User: The target is a bacterial coiled coil domain-containing protein, possibly just one domain: MDKKEYEQKMEKRLHDMDVEIGRMNAKADAAGADVRAGYQKEIRYLRERRQALKAKLNELRSSGTDAWQDIKLGTEQAWNDLSRAVKSAWSKFR
The starting binder is an antibody Fv: VH: DVQLQESGPGLVKPSQSLSLTCTVTGYSITSVEFLNWIRQFPGNKLEWMGYINANGITEYNPSLKSRISITRDTSKNQFFLQLNSVTTEDTATYYCAILLQDLIYWGQGTLVTVSA VL: DIVLTQSPTIMSVSPGEKVTLTCSASSSVLDIYMYWYQQKPGSSPKVWIYSADNLASGVPARFSGSGSGTSYSLTISSMEAEDAASYFCLQDWDPSYTFGGGTKLELK

Folding the sequences together gives this model.
Amino acid sequence: MDKKEYEQKMEKRLHDMDVEIGRMNAKADAAGADVRAGYQKEIRYLRERRQALKAKLNELRSSGTDAWQDIKLGTEQAWNDLSRAVKSAWSKFR
Amino acid sequence: DVQLQESGPGLVKPSQSLSLTCTVTGYSITSVEFLNWIRQFPGNKLEWMGYINANGITEYNPSLKSRISITRDTSKNQFFLQLNSVTTEDTATYYCAILLQDLIYWGQGTLVTVSA
Amino acid sequence: DIVLTQSPTIMSVSPGEKVTLTCSASSSVLDIYMYWYQQKPGSSPKVWIYSADNLASGVPARFSGSGSGTSYSLTISSMEAEDAASYFCLQDWDPSYTFGGGTKLELK
């Protein structure tokens, strides 16, 4: 997979994740008053992790083709961290 | 090192109840996101039966909802399956499985035969 | 419920050939919820690929996963004898797990 293909893949993933976080946020906002604040805290945490991934994607886009493999590793880590956080939050919401 | 072990009777008569225990070692079930029961029929088809989550809330496969119960005993680090009113169609290998972070860890499985 | 369809049910492949196994979902599933399992006769299923494209620990690098939405794939770049097994896809999205029917991969 070349760098441009990887960037496009990760941009789609970021978009799809934004949609998922938005769906979870709607569920959090509809939750009973006794759990709503905790769920909203989880949503803020997810958005922070999402920003970390976006920062890695921006770094990837600005890199040369000979340097991008190292940035790819950090991008994969940020994606995996976000994925774990989303799964953990979703287990609490559903 | 997380390990799961199923235990219980391997033979159950029709119309009786099937009861299984999953014993978890190497991790506290109070910290596990989902505690699952899954079965595999002859011919290898897999079916998710249900879970109990970290908050003690259960979800069941709709096809089993009228006759399944999943419970846990956090002091023994165990969780349990009860399936009522069994028929020969419930003959399967029964697995317990836990979701921990990104991964689902499976037990070794136990064959339960429902036969007159 | 989200239905996962795997075809073909049996695939015979010569050593060294590239293998692609497919899993189609009846509705879109976010890729982080998609898994692949390997199962050999007499053994429990083992997680092989998690979150669509992450290899589980100990899985050979010749395996890869890909896909999004309703279409997911497991690829073996070069078939080895030890890769002969049944492979199942699984989705872990609300409210229940569902499994594909599996593809039995045989060495020709």
């Amino acid at each position: 997979m070349d760098k441009k293909e990887y960037e496009q893949k990760m941009e789609k993933r970021l978009h799809d994740m934004d949609v998922e976080i938005g769906r979870m946020n709607a569920k959090a906002d509809a939750a009973g008053a006794d759990v709503r604040a905790g769920y909203q805290k989880e949503i803020r945490y997810l958005r922070e992790r999402r920003q970390a991934l976006k920062a890695k994607l921006n770094e990837l886009r600005s890199s040369g083709t000979d340097a991008w493999q190292d940035i790819k590793l950090g991008t994969e880590q940020a994606w995996n961290d976000l994925s774990r956080a989303v799964k953990s939050a979703w287990s609490k919401f559903r | 090192d997380v390990q799961l072990q199923e235990s219980g009777p391997g033979l159950v008569k029709p119309s009786q109840s099937l009861s299984l225990t999953c014993t978890v070692t190497g991790y506290s079930i109070t910290s596990v996101e989902f505690l699952n029961w899954i079965r595999q029929f002859p011919g290898n088809k897999l079916e998710w039966m249900g879970y109990i989550n970290a908050n003690g809330i259960t979800e069941y496969n709709p096809s089993l909802k009228s006759r399944i119960s999943i419970t846990r005993d956090t002091s023994k680090n165990q969780f349990f399956l009860q399936l009522n009113s069994v028929t020969t169609e419930d003959t399967a290998t029964y697995y317990c499985a836990i979701l921990l972070q990104d991964l689902i860890y499976w037990g070794q499985g136990t064959l339960v035969t429902v036969s007159a | 419920d989200i239905v996962l369809t795997q075809s073909p049910t049996i695939m015979s492949v010569s050593p060294g050939e590239k293998v692609t196994l497919t899993c189609s979902a009846s509705s879109s599933v976010l890729d982080i919820y998609m898994y692949w399992y390997q199962q050999k006769p007499g053994s429990s299923p083992k997680v092989w690929i998690y979150s669509a494209d992450n290899l589980a620990s100990g899985v050979p690098a010749r395996f890869s996963g890909s896909g999004s939405g309703t279409s997911y794939s497991l690829t073996i770049s070069s078939m080895e004898a030890e890769d002969a097994a049944s492979y199942f896809c699984l989705q872990d999205w609300d409210p229940s797990y569902t499994f594909g029917g599996g593809t039995k991969l045989e060495l020709k």
How does it sit?

Reply: Mostly through its light chain, against a helical surface rich in positive charge. H: and L: mark the heavy and light chains, each numbered sequentially; unprefixed residues are the target's. In CDR-L1, L:Ile32 nestles among Met17, Trp79, Ser83, Val86 and Lys87. L:Tyr35 and L:Ser51 hydrogen-bond to Lys87, while binder aspartates pair with Lys9, Arg13, Arg84, Lys87 and Arg94. All structures and outcomes here are computed predictions, not measurements.

User: Is binding lost with L:Ile32Val + L:Asp92Tyr?

Reply: Yes, predicted binding falls sharply. Valine shortens the side chain in the Trp79 patch, and tyrosine removes the charge that pairs CDR-L3 with Arg94. Either could matter, but the mutant cannot be placed reliably, so its contacts are unknown.

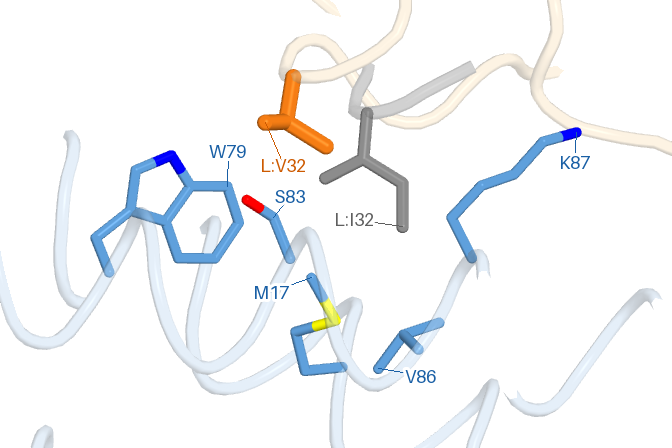
L:Ile32Val beside Met17, Trp79 and Lys87, with the old side chain gray, the new one orange and target residues blue. Here and below, any dashes link polar atoms that lie close in one sampled model; some don't hold up in repeat predictions, and the text doesn't count them.

User: Would you expect H:Asn53Asp + H:Gln101Glu + L:Leu30Tyr + L:Asp53Glu to loosen the hold?

Reply: Yes, the modelled hold loosens greatly, leaving no dependable pose. The heavy-chain replacements add charge at the interface's fringe. Tyrosine brings a polar ring where L:Leu30 meets Asp16 and Glu20, and glutamate lengthens the partner of Lys9 and Arg13. Their effects cannot be separated.

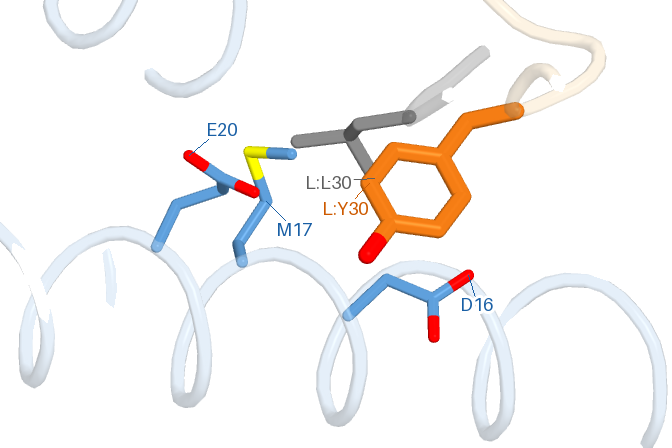
L:Leu30Tyr with Asp16, Met17 and Glu20.

User: Is H:Asp102Gly + L:Asn54His a stronger or weaker binder than the baseline?

Reply: A weaker one, as predicted. H:Asp102 in CDR-H3 bridges Arg84 and Lys87, whereas glycine only grazes Lys87. L:54 brushes Asn80 both before and after, so the lost salt bridges are the likelier cause.

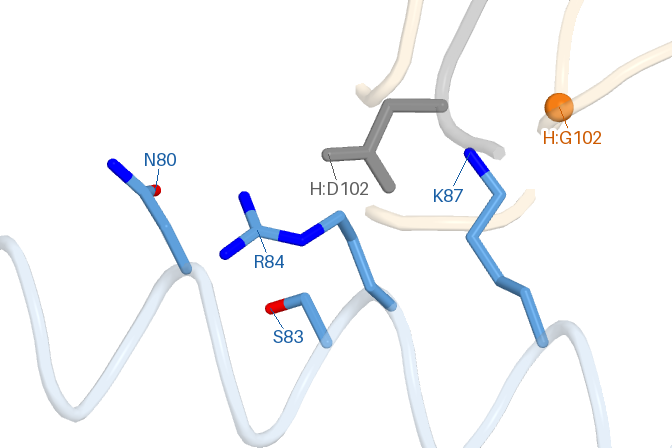
H:Asp102Gly with Arg84 and Lys87.

User: Does binding suffer with H:Phe34Tyr + H:Asn53Asp + L:Ser51Pro?

Reply: Yes, computed binding declines steeply, and the pose is uncertain. Proline lacks the hydroxyl that L:Ser51 offers Lys87 and may distort CDR-L2. The heavy-chain replacements add a hydroxyl and a charge near Ser91, so there are several suspects.

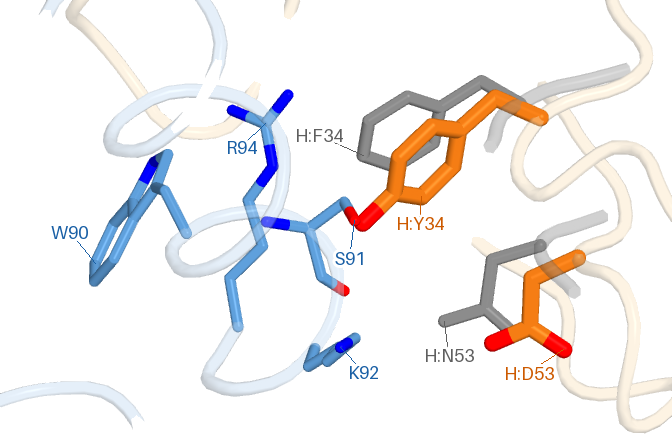
H:Phe34Tyr + H:Asn53Asp laid onto the baseline's pose, with Ser91 and Arg94.

User: Should H:Phe34Trp + L:Ile32Val + L:Tyr33Phe + L:Tyr35Met loosen the grip?

Reply: Yes, the predicted grip is far looser. The replaced tyrosines hydrogen-bond to Glu20 and Lys87 in the baseline, and both hydroxyls go. L:32 also shrinks, while H:34 grows beside Ser91 and Arg94. Without a trustworthy pose, none can be singled out.

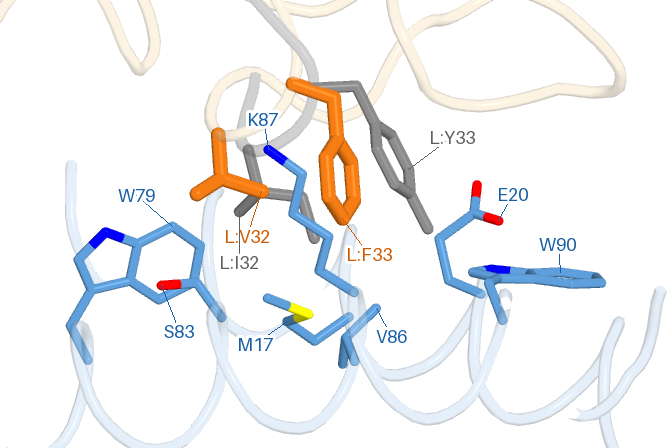
L:Ile32Val + L:Tyr33Phe with Glu20, Trp79, Lys87 and Trp90.

User: Which describes H:Phe34Ile + L:Ile32Thr + L:Asp92Asn + L:Asp94Tyr, stronger or weaker?

Reply: Much weaker, by prediction. L:Thr32 keeps Trp79 and the backbone hydrogen bond to Lys87 but loses Met17, Ser83 and Val86. H:Ile34 hardly reaches Ser91 or Arg94, L:Asn92 gives up the Arg94 salt bridge, and L:Tyr94 leaves Trp90. Thinner packing and lost charge probably both contribute.

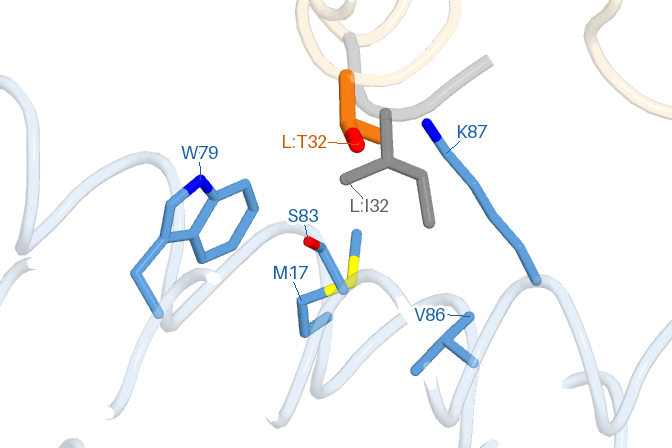
L:Ile32Thr with Met17, Trp79, Ser83, Val86 and Lys87.

User: Is binding lost with H:Gln101Asp + H:Asp102Glu?

Reply: No, predicted binding is preserved, though without a gain to carry forward. H:Glu102 still bridges Arg84 and Lys87, and H:101 loses only a glancing touch on Arg84. Charge seems to matter more than length at H:102.

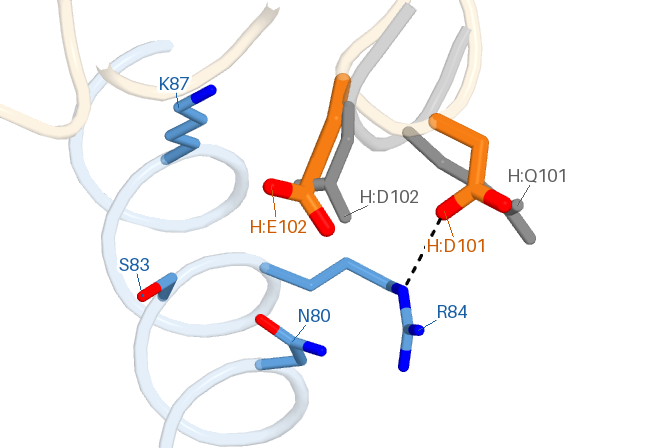
H:Gln101Asp + H:Asp102Glu with Arg84 and Lys87.

User: Would you expect L:Asp31Phe + L:Tyr35Ile to slacken the hold?

Reply: Yes, it slackens greatly in the model, with no reliable placement. These hydrophobic side chains can supply neither the salt bridge from L:31 to Arg13 nor the hydrogen bond from L:35 to Lys87, which plausibly explains it.

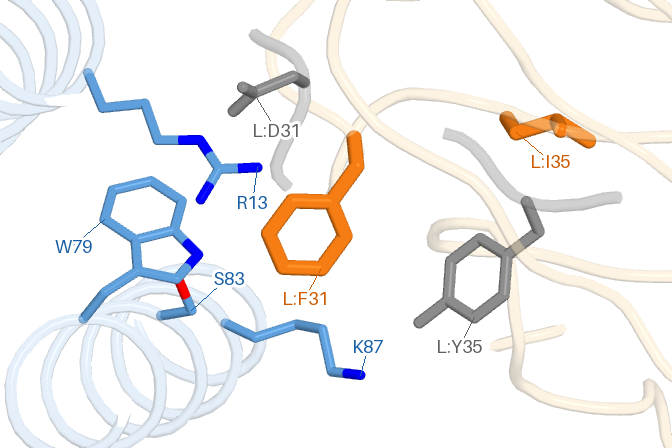
L:Asp31Phe + L:Tyr35Ile with Arg13, Trp79 and Lys87.

User: Does H:Glu33Leu + H:Phe34Tyr + L:Asp53Pro make a stronger binder or a weaker one?

Reply: A far weaker one is predicted, its pose unresolved. Proline removes the acid serving Lys9 and Arg13, and both CDR-H1 replacements alter the surface meeting Ser91. H:Phe34Tyr recurs in a poor mutant, but never alone.

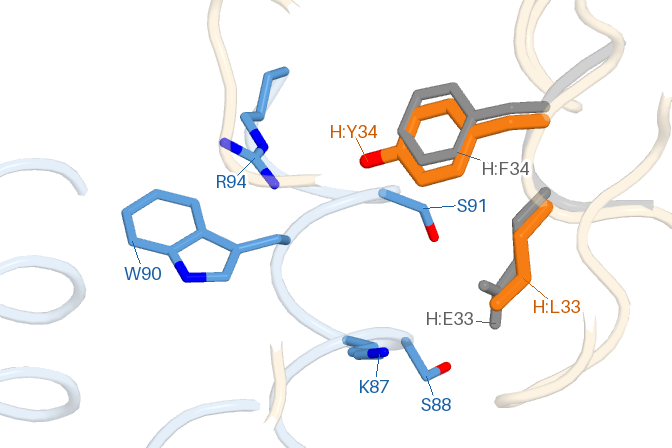
H:Glu33Leu + H:Phe34Tyr with Ser91 and Arg94.

User: Does binding drop with L:Asp31Glu + L:Tyr33Phe?

Reply: Yes, computed binding declines. L:Glu31 keeps the Arg13 bridge and reaches Trp79, but approaches the like-charged Asp16. L:Phe33 rests against Lys87 and Trp90, losing the hydrogen bond to Glu20, and L:Trp93 leaves Arg23. These costs may be particular to this pose.

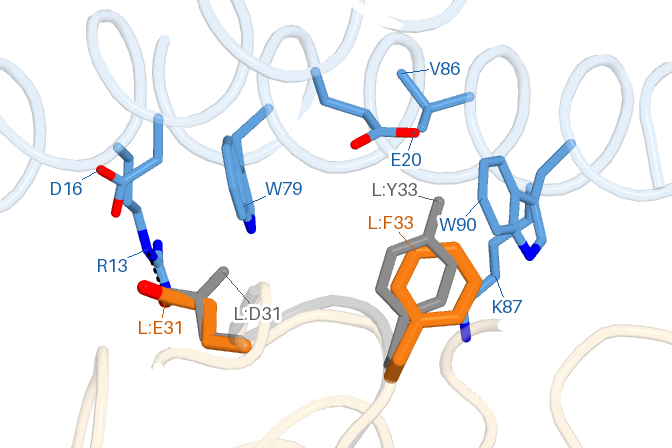
L:Asp31Glu + L:Tyr33Phe with Arg13, Asp16, Glu20 and Trp90.

User: Would L:Asp53Glu + L:Trp93Ser loosen the hold?

Reply: No, it tightens the predicted hold, and this mutant becomes the baseline. L:Glu53 keeps both Lys9 and Arg13, despite nearing Glu76. L:Ser93 gives up tryptophan's contact with Arg23 and skims Arg94. L:Tyr33 gains a hydrogen bond to Trp90, while L:Asp92 loses its Arg94 bridge. That mixed exchange does not clearly explain the gain.

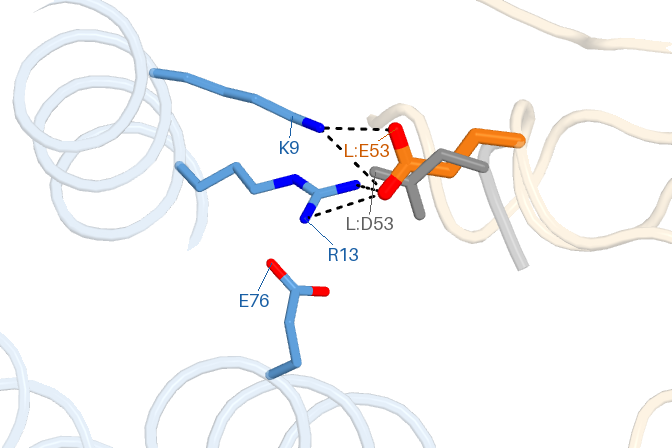
L:Asp53Glu with Lys9, Arg13 and Glu76.

User: Is H:Gln101Asp + L:Leu30Phe + L:Tyr33Phe stronger or weaker than this baseline?

Reply: Neither; it is predicted to bind equivalently, so the baseline stays. L:Phe30 adds Trp79 to leucine's contacts with Asp16, Met17 and Glu20. L:Phe33 forfeits hydrogen bonds to Glu20 and Trp90, and L:Ile32 slips off Ser83, perhaps cancelling the benefit. H:101 stays clear of the target.

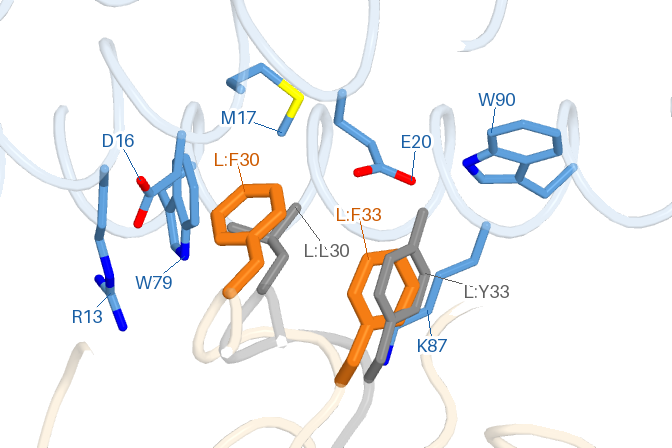
L:Leu30Phe + L:Tyr33Phe with Met17, Glu20, Trp79 and Trp90.

User: Is binding lost with H:Phe34His + L:Leu30Phe + L:Tyr33Phe?

Reply: No, predicted binding is gained, and all three replacements enter the baseline. L:Phe30 again reaches Trp79, and L:Phe33 now lies against Trp90 as well as Glu20 and Lys87. H:His34 keeps Arg94 but leaves Ser91. Elsewhere, L:Asp94 gains a backbone hydrogen bond with Arg23, H:Gln101 meets Lys87, and L:Ile32 loses Val86. Histidine may make the difference from the previous mutant, but so may retaining H:Gln101.

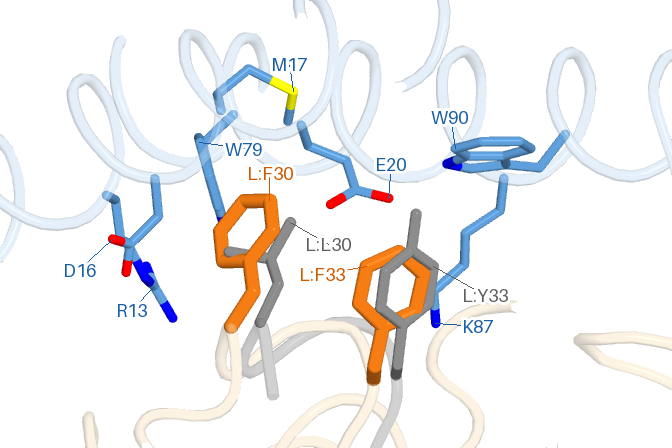
L:Leu30Phe + L:Tyr33Phe with Glu20, Trp79, Lys87 and Trp90.

User: Would you expect L:Phe30Tyr + L:Tyr35Glu to loosen the grip?

Reply: Yes, the modelled grip loosens greatly, despite new polar bonds. L:Tyr30 hydrogen-bonds to Glu20 but abandons Met17 and Trp79. L:Glu35 turns the Lys87 hydrogen bond into a salt bridge, at the price of a ring. The new bonds apparently cannot repay the lost hydrophobic packing or aromatic bulk.

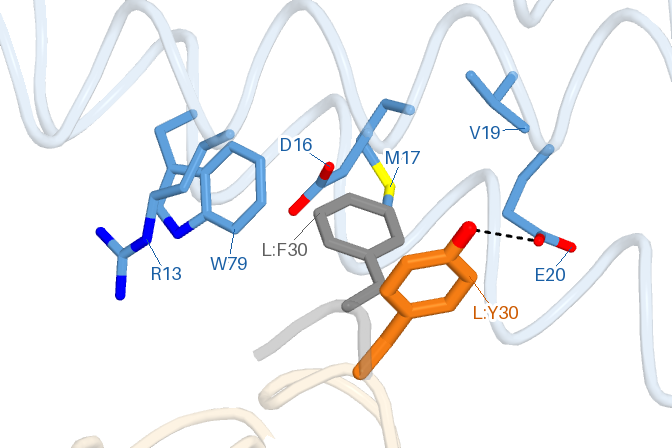
L:Phe30Tyr with Asp16, Met17, Glu20 and Trp79.

User: Which better describes H:Tyr51Trp + L:Ser28Thr + L:Asp31Ile + L:Ile32Val, stronger or weaker?

Reply: Far weaker, in the prediction. L:Ile31 trades the Arg13 salt bridge for contact with Trp79. L:Val32 still touches Trp79 and Lys87, but its backbone hydrogen bond to Lys87 disappears, as does the bond from L:Ser51. L:28 loses a faint contact with Lys12. H:Trp51 leaning on Arg94 and a new bridge from L:Asp92 to Lys87 do not seem to compensate.

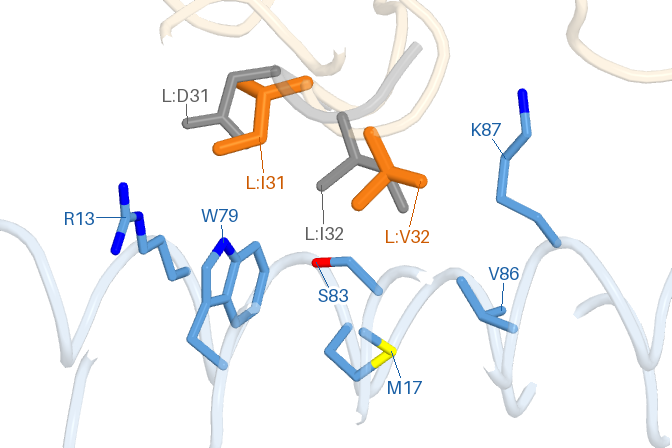
L:Asp31Ile + L:Ile32Val with Arg13, Trp79 and Lys87.

User: Does binding decline with H:Val32Ile + H:Ala54Lys + L:Asp31Glu + L:Ser96Pro?

Reply: No, computed binding improves, and all four carry into the baseline. Only L:Glu31 steadily contacts the target, keeping the Arg13 bridge, this time without crowding Asp16. H:His34 gains a hydrogen bond to the Ser91 backbone and L:Ile32 regains Val86, though a few contacts elsewhere fade. The other replacements might act through loop shape, but none is isolated.

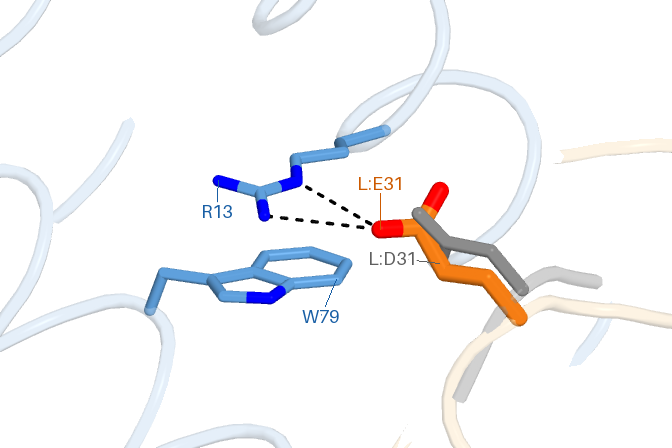
L:Asp31Glu with Arg13 and Trp79.

User: Should L:Phe30Leu + L:Ser51Pro + L:Ser93Asp loosen the hold?

Reply: Yes, the expected hold is much looser. L:Leu30 loses Met17 and Trp79, L:Pro51 drops the Lys87 hydrogen bond, and L:Phe33 leaves Glu20. L:Asp93 adds a salt bridge to Arg94 while keeping the backbone bond, but the central losses seem to outweigh it.

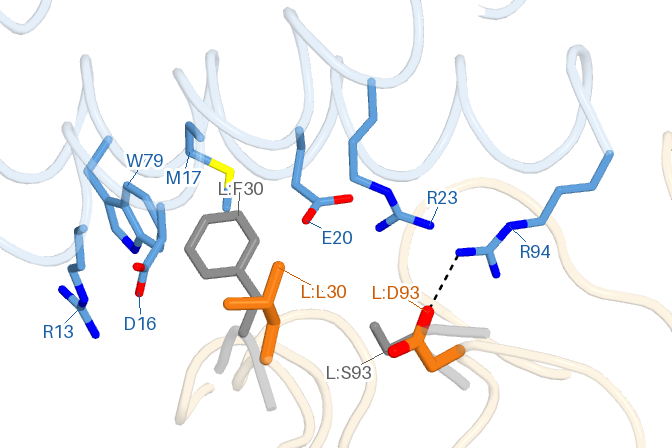
L:Phe30Leu + L:Ser93Asp with Met17, Trp79 and Arg94.

User: Which design comes out best?

Reply: The standing baseline, with a confidently modelled interface and far better predicted binding than the start. It carries H:Val32Ile + H:Phe34His + H:Ala54Lys + L:Leu30Phe + L:Asp31Glu + L:Tyr33Phe + L:Asp53Glu + L:Trp93Ser + L:Ser96Pro.
Its sequence is: VH: DVQLQESGPGLVKPSQSLSLTCTVTGYSITSIEHLNWIRQFPGNKLEWMGYINKNGITEYNPSLKSRISITRDTSKNQFFLQLNSVTTEDTATYYCAILLQDLIYWGQGTLVTVSA VL: DIVLTQSPTIMSVSPGEKVTLTCSASSSVFEIFMYWYQQKPGSSPKVWIYSAENLASGVPARFSGSGSGTSYSLTISSMEAEDAASYFCLQDSDPPYTFGGGTKLELK

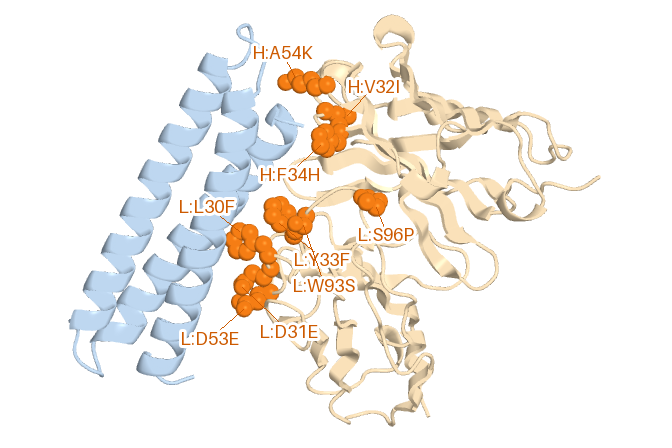
The whole final complex, target pale blue and binder pale orange, with side chains that differ from the start as orange spheres.

User: What does this target want from a binder?

Reply: The predictions favor a hydrophobic CDR-L1 core ringed by acids, though replacements always come in groups, so individual preferences are inferences.

The core is phenylalanine at L:30 against Met17 and Trp79, isoleucine at L:32 against Trp79, Val86 and Lys87, and an aromatic ring at L:33 against Trp90, with its hydroxyl dispensable. Lys87 takes hydrogen bonds from L:Tyr35, L:Ser51 and the L:32 backbone.

Around it, acids suit L:31 for Arg13, L:53 for Lys9 and Arg13, H:102 for Arg84, and L:94 for Arg23 and Arg94. Histidine at H:34 and serine at L:93 fit beside Ser91 and Arg94.

The predictions argue against shrinking L:32, tyrosine at L:30, hydrophobic side chains at L:31, replacing L:Tyr35, proline at L:51 or L:53, and removing the H:102 charge. An added salt bridge does not appear to make up for a disrupted core.